# Interface mutations in a minibinder designed against LptE

The target was the LPS-assembly lipoprotein LptE from Pasteurellaceae.

Target sequence: MMHKLKYIFALSATLLLSSCGFHFANDQLSQKLFKEVKLSSGDKYSDIAIAMRKELRTHGVTLVEEGNVPTLKLNGSTSSDEVVSVFKQGREAESLLSLSVSASLQMPDKKQYPIEVQVSRTFFDNSRAALAKNAEQQLIRNDMYKQAAQQILIKMISIQQQY

Starting binder sequence: SNRELERYKAENLILTLYQDEKANIYFVRVRFFDDKEDELYIFYVVFDADDLEKYEVMFVNPEQELDEEILEKLVEKARELVRKYRGR

Predicted complex (target, then binder):
Amino acid sequence: MMHKLKYIFALSATLLLSSCGFHFANDQLSQKLFKEVKLSSGDKYSDIAIAMRKELRTHGVTLVEEGNVPTLKLNGSTSSDEVVSVFKQGREAESLLSLSVSASLQMPDKKQYPIEVQVSRTFFDNSRAALAKNAEQQLIRNDMYKQAAQQILIKMISIQQQY
Amino acid sequence: SNRELERYKAENLILTLYQDEKANIYFVRVRFFDDKEDELYIFYVVFDADDLEKYEVMFVNPEQELDEEILEKLVEKARELVRKYRGR
């Protein structure tokens, strides 16, 4: 009985350690599947274009202008700010910041695959000066665009694996 | 309150004008990009609404430093944007 229990504990510990290897394997897989990508957007200085370039480069993807490689087209993004709760006679509020991004991935065989992602965050407004509010919202939006770019990359990998 | 009043957009530079009437200021968000279209700097230029020669600079990342000569040129661009809005 004691020897069988020791083996069960050892097996469980081995399974827990494999989760770290999972993160490493995912990074290597993305590098293998997407060496070079063309990125197309209507506005190269849009927040989604900035975030997408950074995310692709962070994962070892080379952005190219020419070649028979996959093309990620950023069709656009829509953002909104909606008050969802108010407090203290309207001097404090909770808002929902929402982001939707529309993209498509065209593979070298010219087939196109739609990619749609949505991200949301809450923002607490306590009647701060407009400058401080603007700066904090910019930080939150930068994080939202980073998450959207990560979700797009995951969907790109999923599409590639179906080939 | 956080409504965009005016915008200037060029190859490496985006300026966005805002106003806080209660504080009697204009503030301009400055975004500056490198040749690979990655964001190098993001900061605010805050102007006294009654005297645009009085200004302060607030970096989003407080550890950022920008060459003084480049900063002065960007501040003047931001001031021009405020003048354009007011001249309407």

All structures and binding effects described here were predicted by computation, and none was measured.

## 1. E to G at position 11

With E to G at position 11, the predicted affinity of the binder for the target fell. In the starting design, this loop glutamate had formed a backbone hydrogen bond with target Y45, whereas glycine only grazed that residue. Because glycine widens the range of backbone conformations, it may have loosened the loop that held the bond in place. The starting design remained the parent sequence.

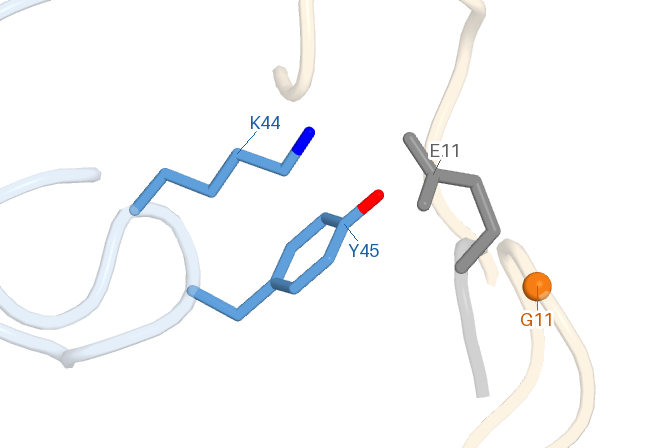
E to G at binder position 11 near target K44 and Y45, with the old side chain in gray, the new in orange and target residues in blue. The close-ups each come from a single predicted structure, whose polar contacts are dashed; the discussion ignores those that don't recur across predictions.

## 2. Y to V at position 44

Changing Y to V at position 44 likely made the binder much looser than the parent sequence. From the fourth strand, binder Y44 had lain against L131, N134 and A135 of a target helix and hydrogen-bonded to N134. The candidate could not be placed reliably on the target. Short, nonpolar valine presumably supplied neither the reach nor the polar group of tyrosine, and it was discarded.

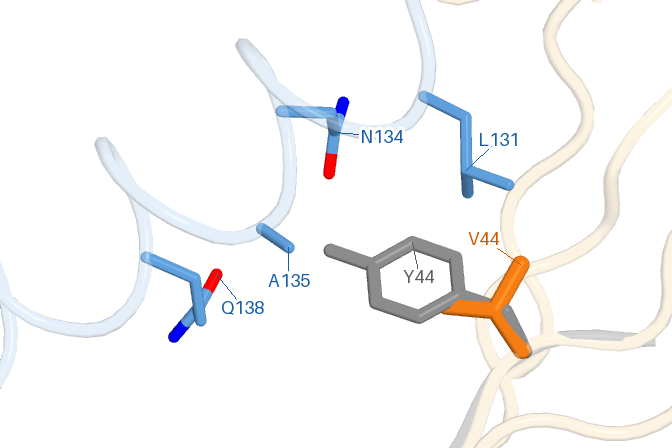
Y to V at binder position 44, overlaid on the parent pose, with target L131, N134, A135 and Q138.

## 3. F to L at position 27 and E to K at position 37

The predicted effect of F to L at position 27 with E to K at position 37 was detrimental. Binder F27, in the third strand, had covered target A130, L131 and N134, but leucine retained only L131. Binder E37, in a loop, had rested against target K44 and Y45, with a salt bridge to K44 and a backbone hydrogen bond to R53. Lysine, which K44 would be expected to repel, made no lasting contact.

The binder also shifted, gaining contacts with target Y45 through E11, N12 and R31 while losing others, including the salt bridge from its K9 to target D43. The loss could not be assigned to either mutation alone, and neither was kept.

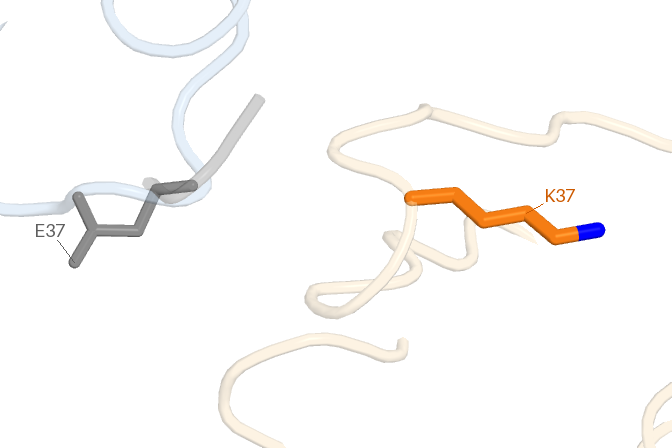
E to K at binder position 37, with the parent overlaid on the candidate's pose and no target residue close enough to draw.

## 4. K to E at position 9 and D to G at position 38

The modelled interaction with the target suffered severely in the candidate carrying K to E at position 9 and D to G at position 38. Binder K9, in the first strand, had paired with target D43, and binder D38, in the fourth, with target R57. No dependable pose emerged for the candidate. Reversing one charge and deleting the other probably undermined both salt bridges, although their separate importance was unresolved. The parent sequence was retained.

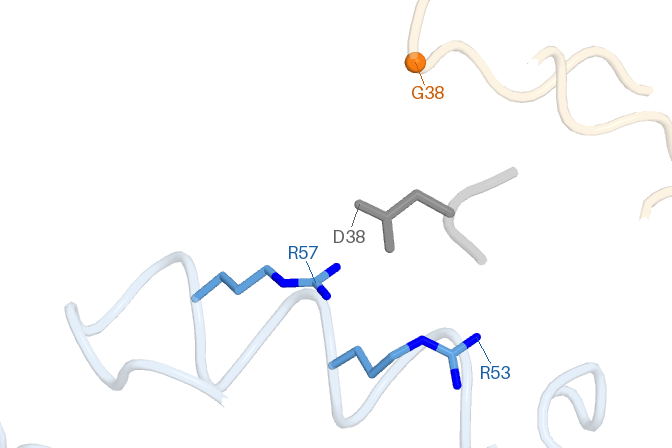
D to G at binder position 38, overlaid on the parent pose, with target R53 and R57.

## 5. F to I at position 27

F to I at position 27 was likely to be highly detrimental to binding, relative to the parent sequence. The binder's phenyl ring had spread across target A130, L131 and N134, and with isoleucine the binding mode became uncertain. Since both residues are hydrophobic, shape seemed to matter: a branched side chain offers no comparable flat face. The mutation was dropped.

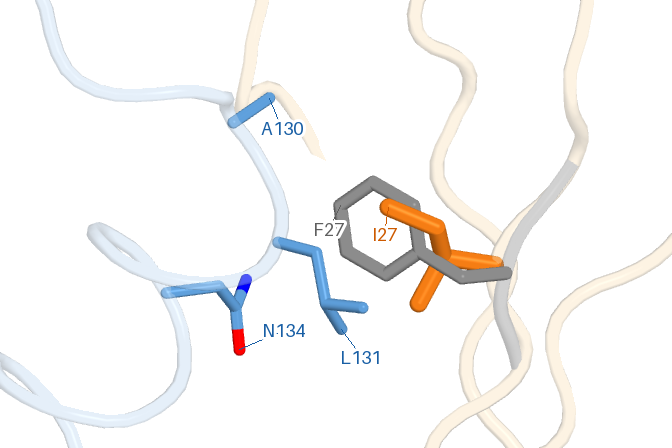
F to I at binder position 27, overlaid on the parent pose, with target A130, L131 and N134.

## 6. Y to W at position 44

The overall result of Y to W at position 44 was poorer predicted binding. Tryptophan preserved the contacts with target L131 and A135 and a hydrogen bond to N134, but it packed against Q138 in place of N134. Elsewhere, binder I14 lost contact with target Y45. The larger ring may have seated the binder slightly differently, so tyrosine stayed.

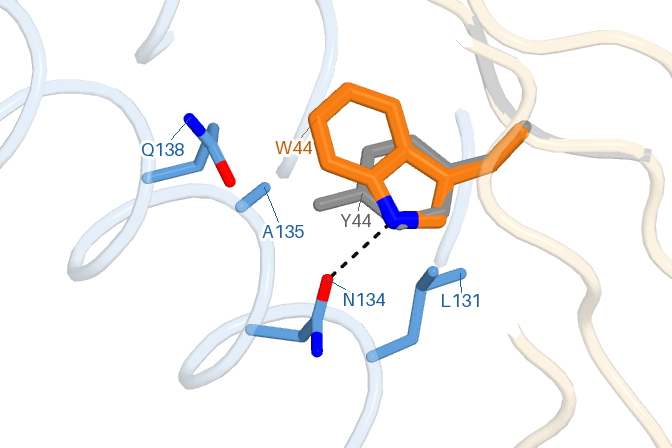
Y to W at binder position 44, with the parent overlaid on the candidate's pose, beside target L131, N134, A135 and Q138.

## 7. D to S at position 20

With D to S at position 20, the computed affinity fell sharply. Binder D20, in the second strand, had touched target A130 and hydrogen-bonded to its backbone. The candidate had no well-defined position on the target. Serine can also form hydrogen bonds, but it is shorter and uncharged, and may have been a poor substitute for the carboxylate. It was not carried forward.

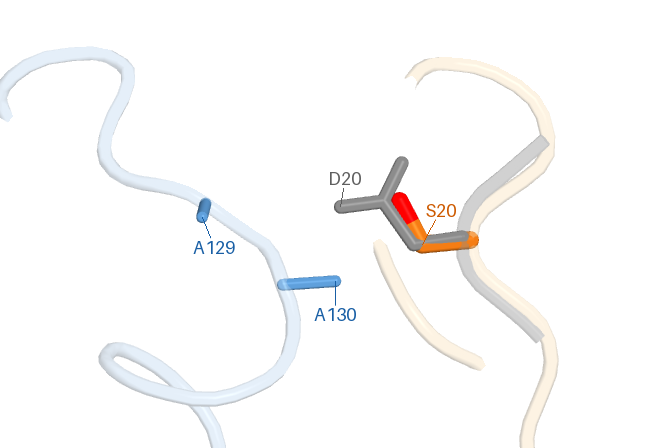
D to S at binder position 20, overlaid on the parent pose, with target A129 and A130.

## 8. N to Y at position 12 and F to L at position 27

Combining N to Y at position 12 with F to L at position 27 likely produced a far looser binder. The binder's loop residue N12 had only brushed target Y45, while F27 had engaged A130, L131 and N134. No trustworthy complex was obtained. Removal of the ring at position 27 was a plausible cause, given the earlier candidates, but the bulky new tyrosine could also have contributed. Both mutations were set aside.

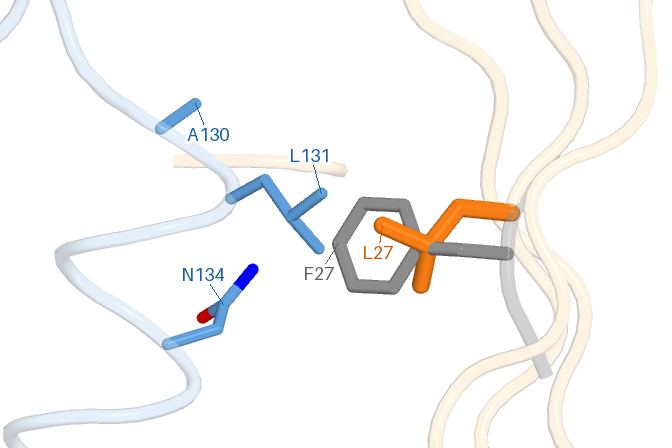
F to L at binder position 27, with target A130, L131 and N134.

## 9. D to T at position 20

The effect of D to T at position 20 on predicted binding was strongly unfavorable. As with serine, the binder could not be positioned with any certainty. Threonine's extra methyl group evidently did not compensate. Together, these candidates suggested that a small hydroxyl side chain could not reproduce the charge or geometry of aspartate beside the backbone of target A130. The parent sequence was unchanged.

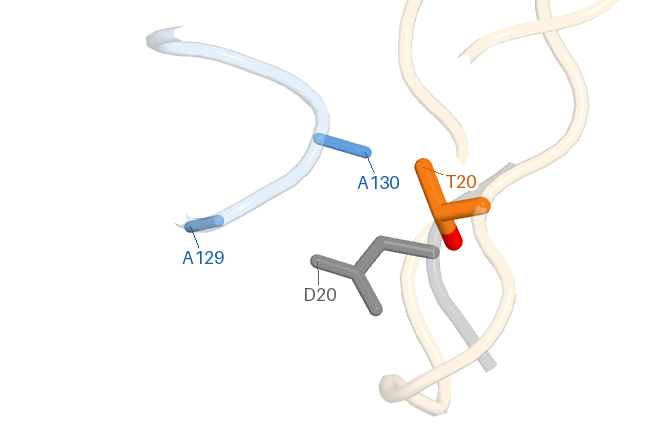
D to T at binder position 20, overlaid on the parent pose, with target A129 and A130.

## 10. I to V at position 14 and Y to F at position 44

The predicted interaction suffered when I to V at position 14 was paired with Y to F at position 44. In the binder's second strand, valine maintained isoleucine's contact with target Y45. Phenylalanine likewise still lay against target L131, N134 and A135, but without a hydroxyl it lost the hydrogen bond to N134. That bond offered the most visible explanation, though a cost from the smaller valine could not be excluded. The candidate was not adopted.

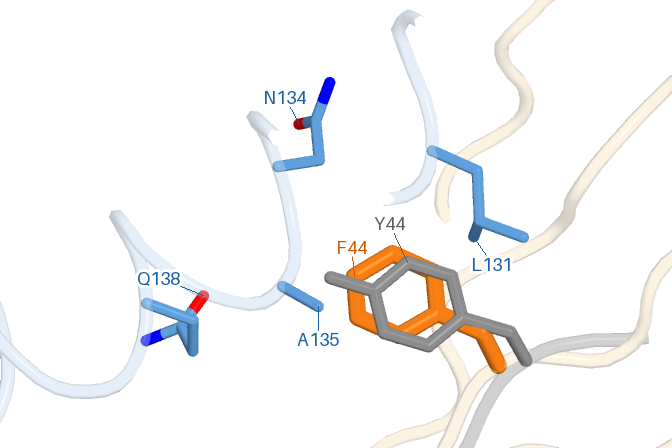
Y to F at binder position 44, with target L131, N134, A135 and Q138.

## 11. V to A at position 45 and K to N at position 54

V to A at position 45, together with K to N at position 54, was likely beneficial for binding the target. These binder positions, in the fourth strand and a loop respectively, had no persistent contact with the target before or after mutation. The contacts therefore did not explain the gain, and neither mutation could be credited alone. This candidate became the parent sequence.

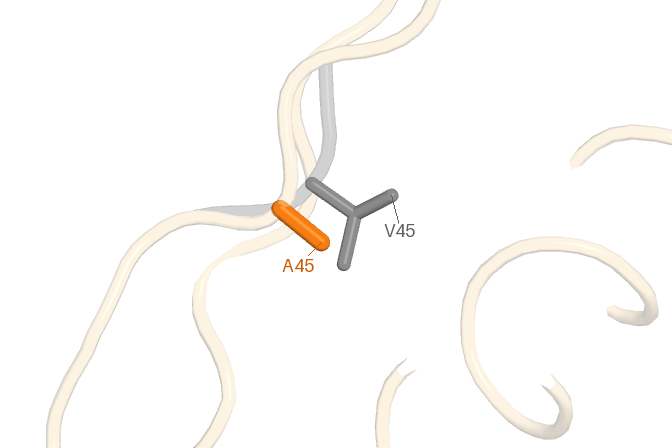
V to A at binder position 45, with no target residue close enough to draw.

## 12. V to L at position 60

The net outcome of V to L at position 60 was improved predicted binding. From its binder loop, valine had reached only target L139. Leucine, longer by one carbon, also met A135 and Q138, and probably covered this stretch of the target helix more completely. The mutation was incorporated into the parent sequence.

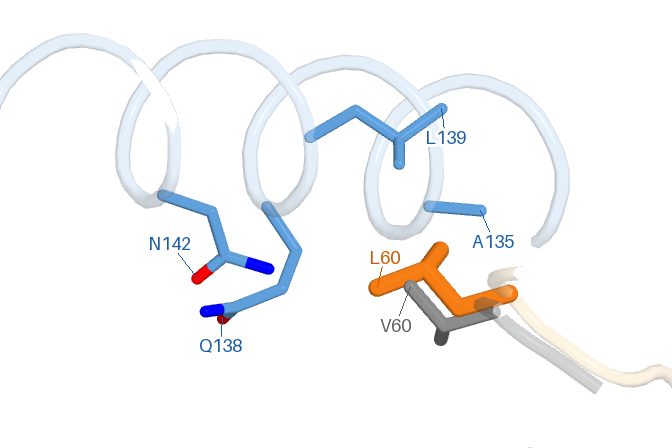
V to L at binder position 60, with target A135, Q138, L139 and N142.

## 13. E to Q at position 11 and F to H at position 27

With E to Q at position 11 and F to H at position 27, the expected affinity dropped steeply. Glutamine lost the backbone hydrogen bond to target Y45 and scarcely contacted it. Histidine stayed against target A130 and L131 but hydrogen-bonded to N134 instead of packing on it. Binder Y44 lost its own bond to N134, while binder N2 gained contact with target K133. The polar ring may have competed with Y44 for N134, although the two mutations were not separated. Neither was retained.

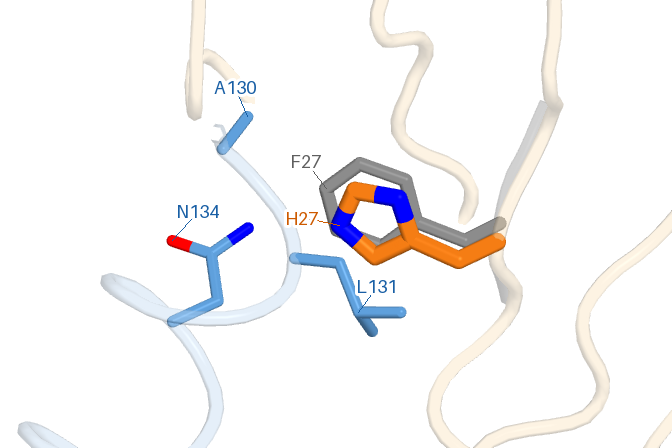
F to H at binder position 27, with target A130, L131 and N134.

## 14. L to F at position 60

L to F at position 60 likely left the binder much looser than the parent sequence. Phenylalanine contacted the same target residues as leucine, A135, Q138 and L139, but binder I42 no longer rested on Q138. The rigid ring may have been too bulky to fit without disturbing neighboring packing. Leucine was kept.

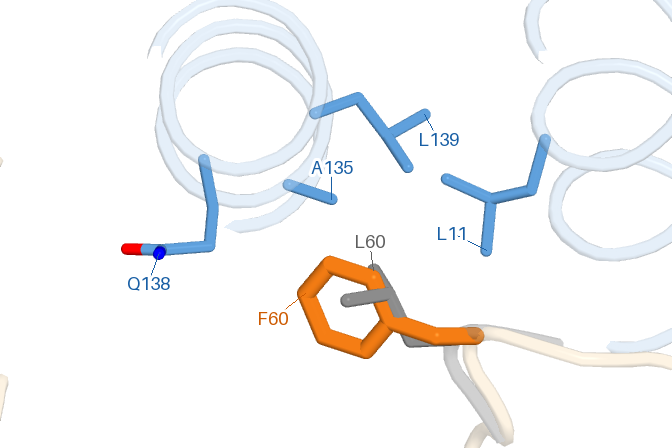
L to F at binder position 60, with the parent overlaid on the candidate's pose, beside target L11, A135, Q138 and L139.

## 15. R to Q at position 29

The computed effect of R to Q at position 29 was favorable. Arginine, in the binder's third strand, had lain against target Q138 and hydrogen-bonded to it. Glutamine gave up the packing but bonded to both N134 and Q138. An amide can both donate and accept hydrogen bonds, which probably suited these two target amides, one helical turn apart. The candidate became the new parent sequence.

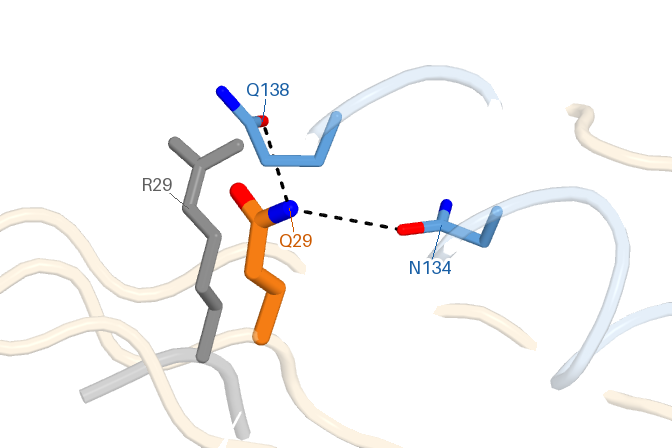
R to Q at binder position 29, with target N134 and Q138.

## 16. F to V at position 27

The modelled interaction between the target and the binder suffered with F to V at position 27. Valine reached target L131 but not A130 or N134. Other binder residues also lost their partners on the target: N2 its hydrogen bond to Q137, D20 its packing on A130, and V46 its packing on L131. The phenyl ring thus appeared to support the surrounding contacts as well as its own, and it was retained.

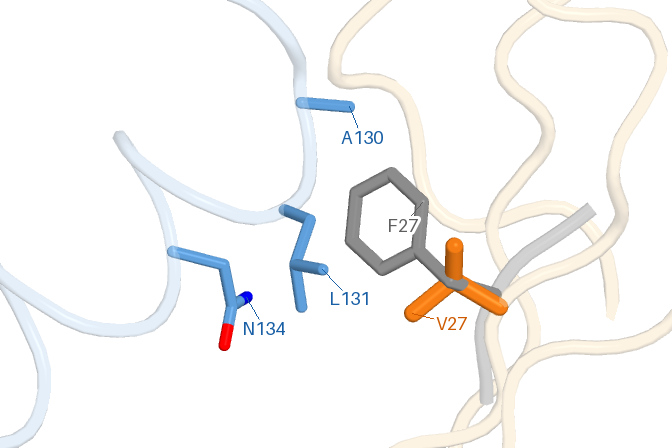
F to V at binder position 27, with target A130, L131 and N134.

## 17. L to F at position 60

L to F at position 60, now in the parent sequence containing Q29, was likely to be very detrimental to binding. Phenylalanine again touched target A135, Q138 and L139, as leucine had, and this time no contact was lost elsewhere. The contacts alone did not account for the result, and the earlier loss at binder I42 was probably not the whole explanation. A poor fit of the ring remained plausible, and the mutation was again rejected.

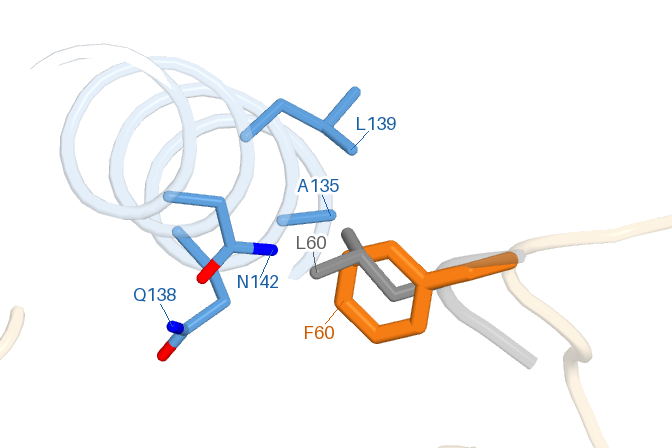
L to F at binder position 60, with target A135, Q138, L139 and N142.

## 18. E to K at position 56 and M to E at position 58

Taken together, E to K at position 56 and M to E at position 58 gave improved predicted binding. Both lay in the binder's fifth strand, where position 56 made no sustained target contact with either residue. Methionine had rested on target L131, whereas glutamate hardly reached it, and binder V46 also lost contact with L131. Elsewhere, binder D38 gained a salt bridge to target R53. This may have outweighed the lost packing, but how either mutation promoted it was unclear. Both were carried forward.

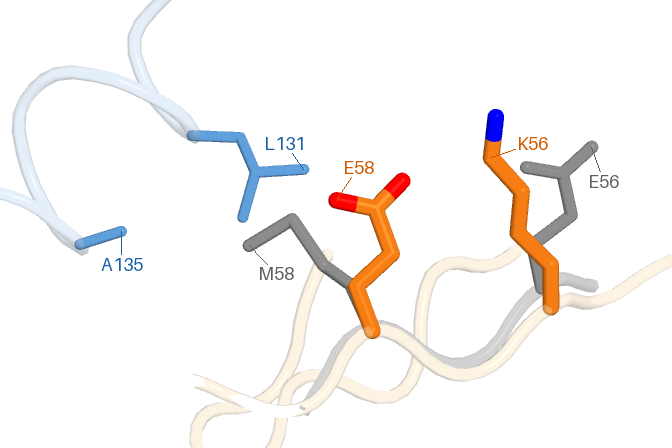
M to E at binder position 58 and E to K at position 56, with target L131 and A135.

## The final design and the preferences of the target

Candidate 18 was the best design overall, with a confidently modelled interface and far better predicted binding than the starting design. It carried R to Q at position 29, V to A at 45, K to N at 54, E to K at 56, M to E at 58 and V to L at 60.

Final binder sequence: SNRELERYKAENLILTLYQDEKANIYFVQVRFFDDKEDELYIFYAVFDADDLENYKVEFLNPEQELDEEILEKLVEKARELVRKYRGR

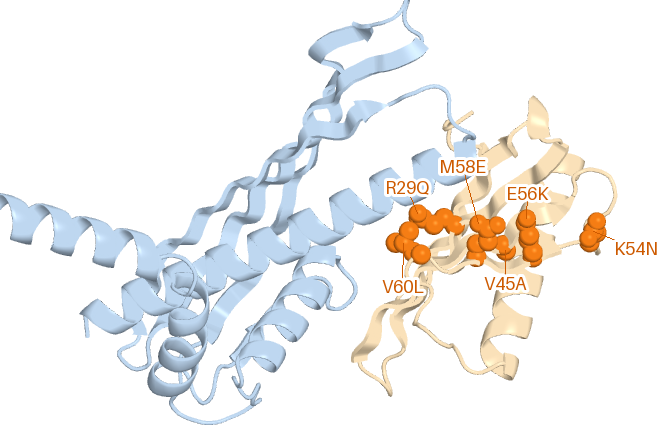
The final complex, with the target in pale blue, the binder in pale orange and side chains that differ from the start as orange spheres.

Along the target helix from A130 to L139, the predictions favored closely fitted side chains. Binder position 27 did best with phenylalanine across target A130, L131 and N134, and position 44 with tyrosine, which combined packing with hydrogen bonding to N134. Position 20 favored aspartate beside target A130, position 29 glutamine bridging N134 and Q138, and position 60 leucine against A135, Q138 and L139. Binder Y18 and I42 added contacts with this helix but were not varied.

A second patch combined hydrophobic contact with complementary charge. In the final model, binder E11, N12, F33 and D35 gathered around target Y45, while binder F33 and L40 covered target I50. Salt bridges joined binder R31 to target D47, D35 to K44, and D38 to R53 and R57. Most of these binder positions were never mutated alone, so their roles rested mainly on the modelled structure.

The predictions argued against glycine at binder position 11, serine or threonine at 20, isoleucine or valine at 27, valine or tryptophan at 44, and phenylalanine at 60. Paired mutations gave weaker grounds for avoiding leucine or histidine at 27, phenylalanine at 44, and the removal or reversal of charges that faced opposite charges on the target.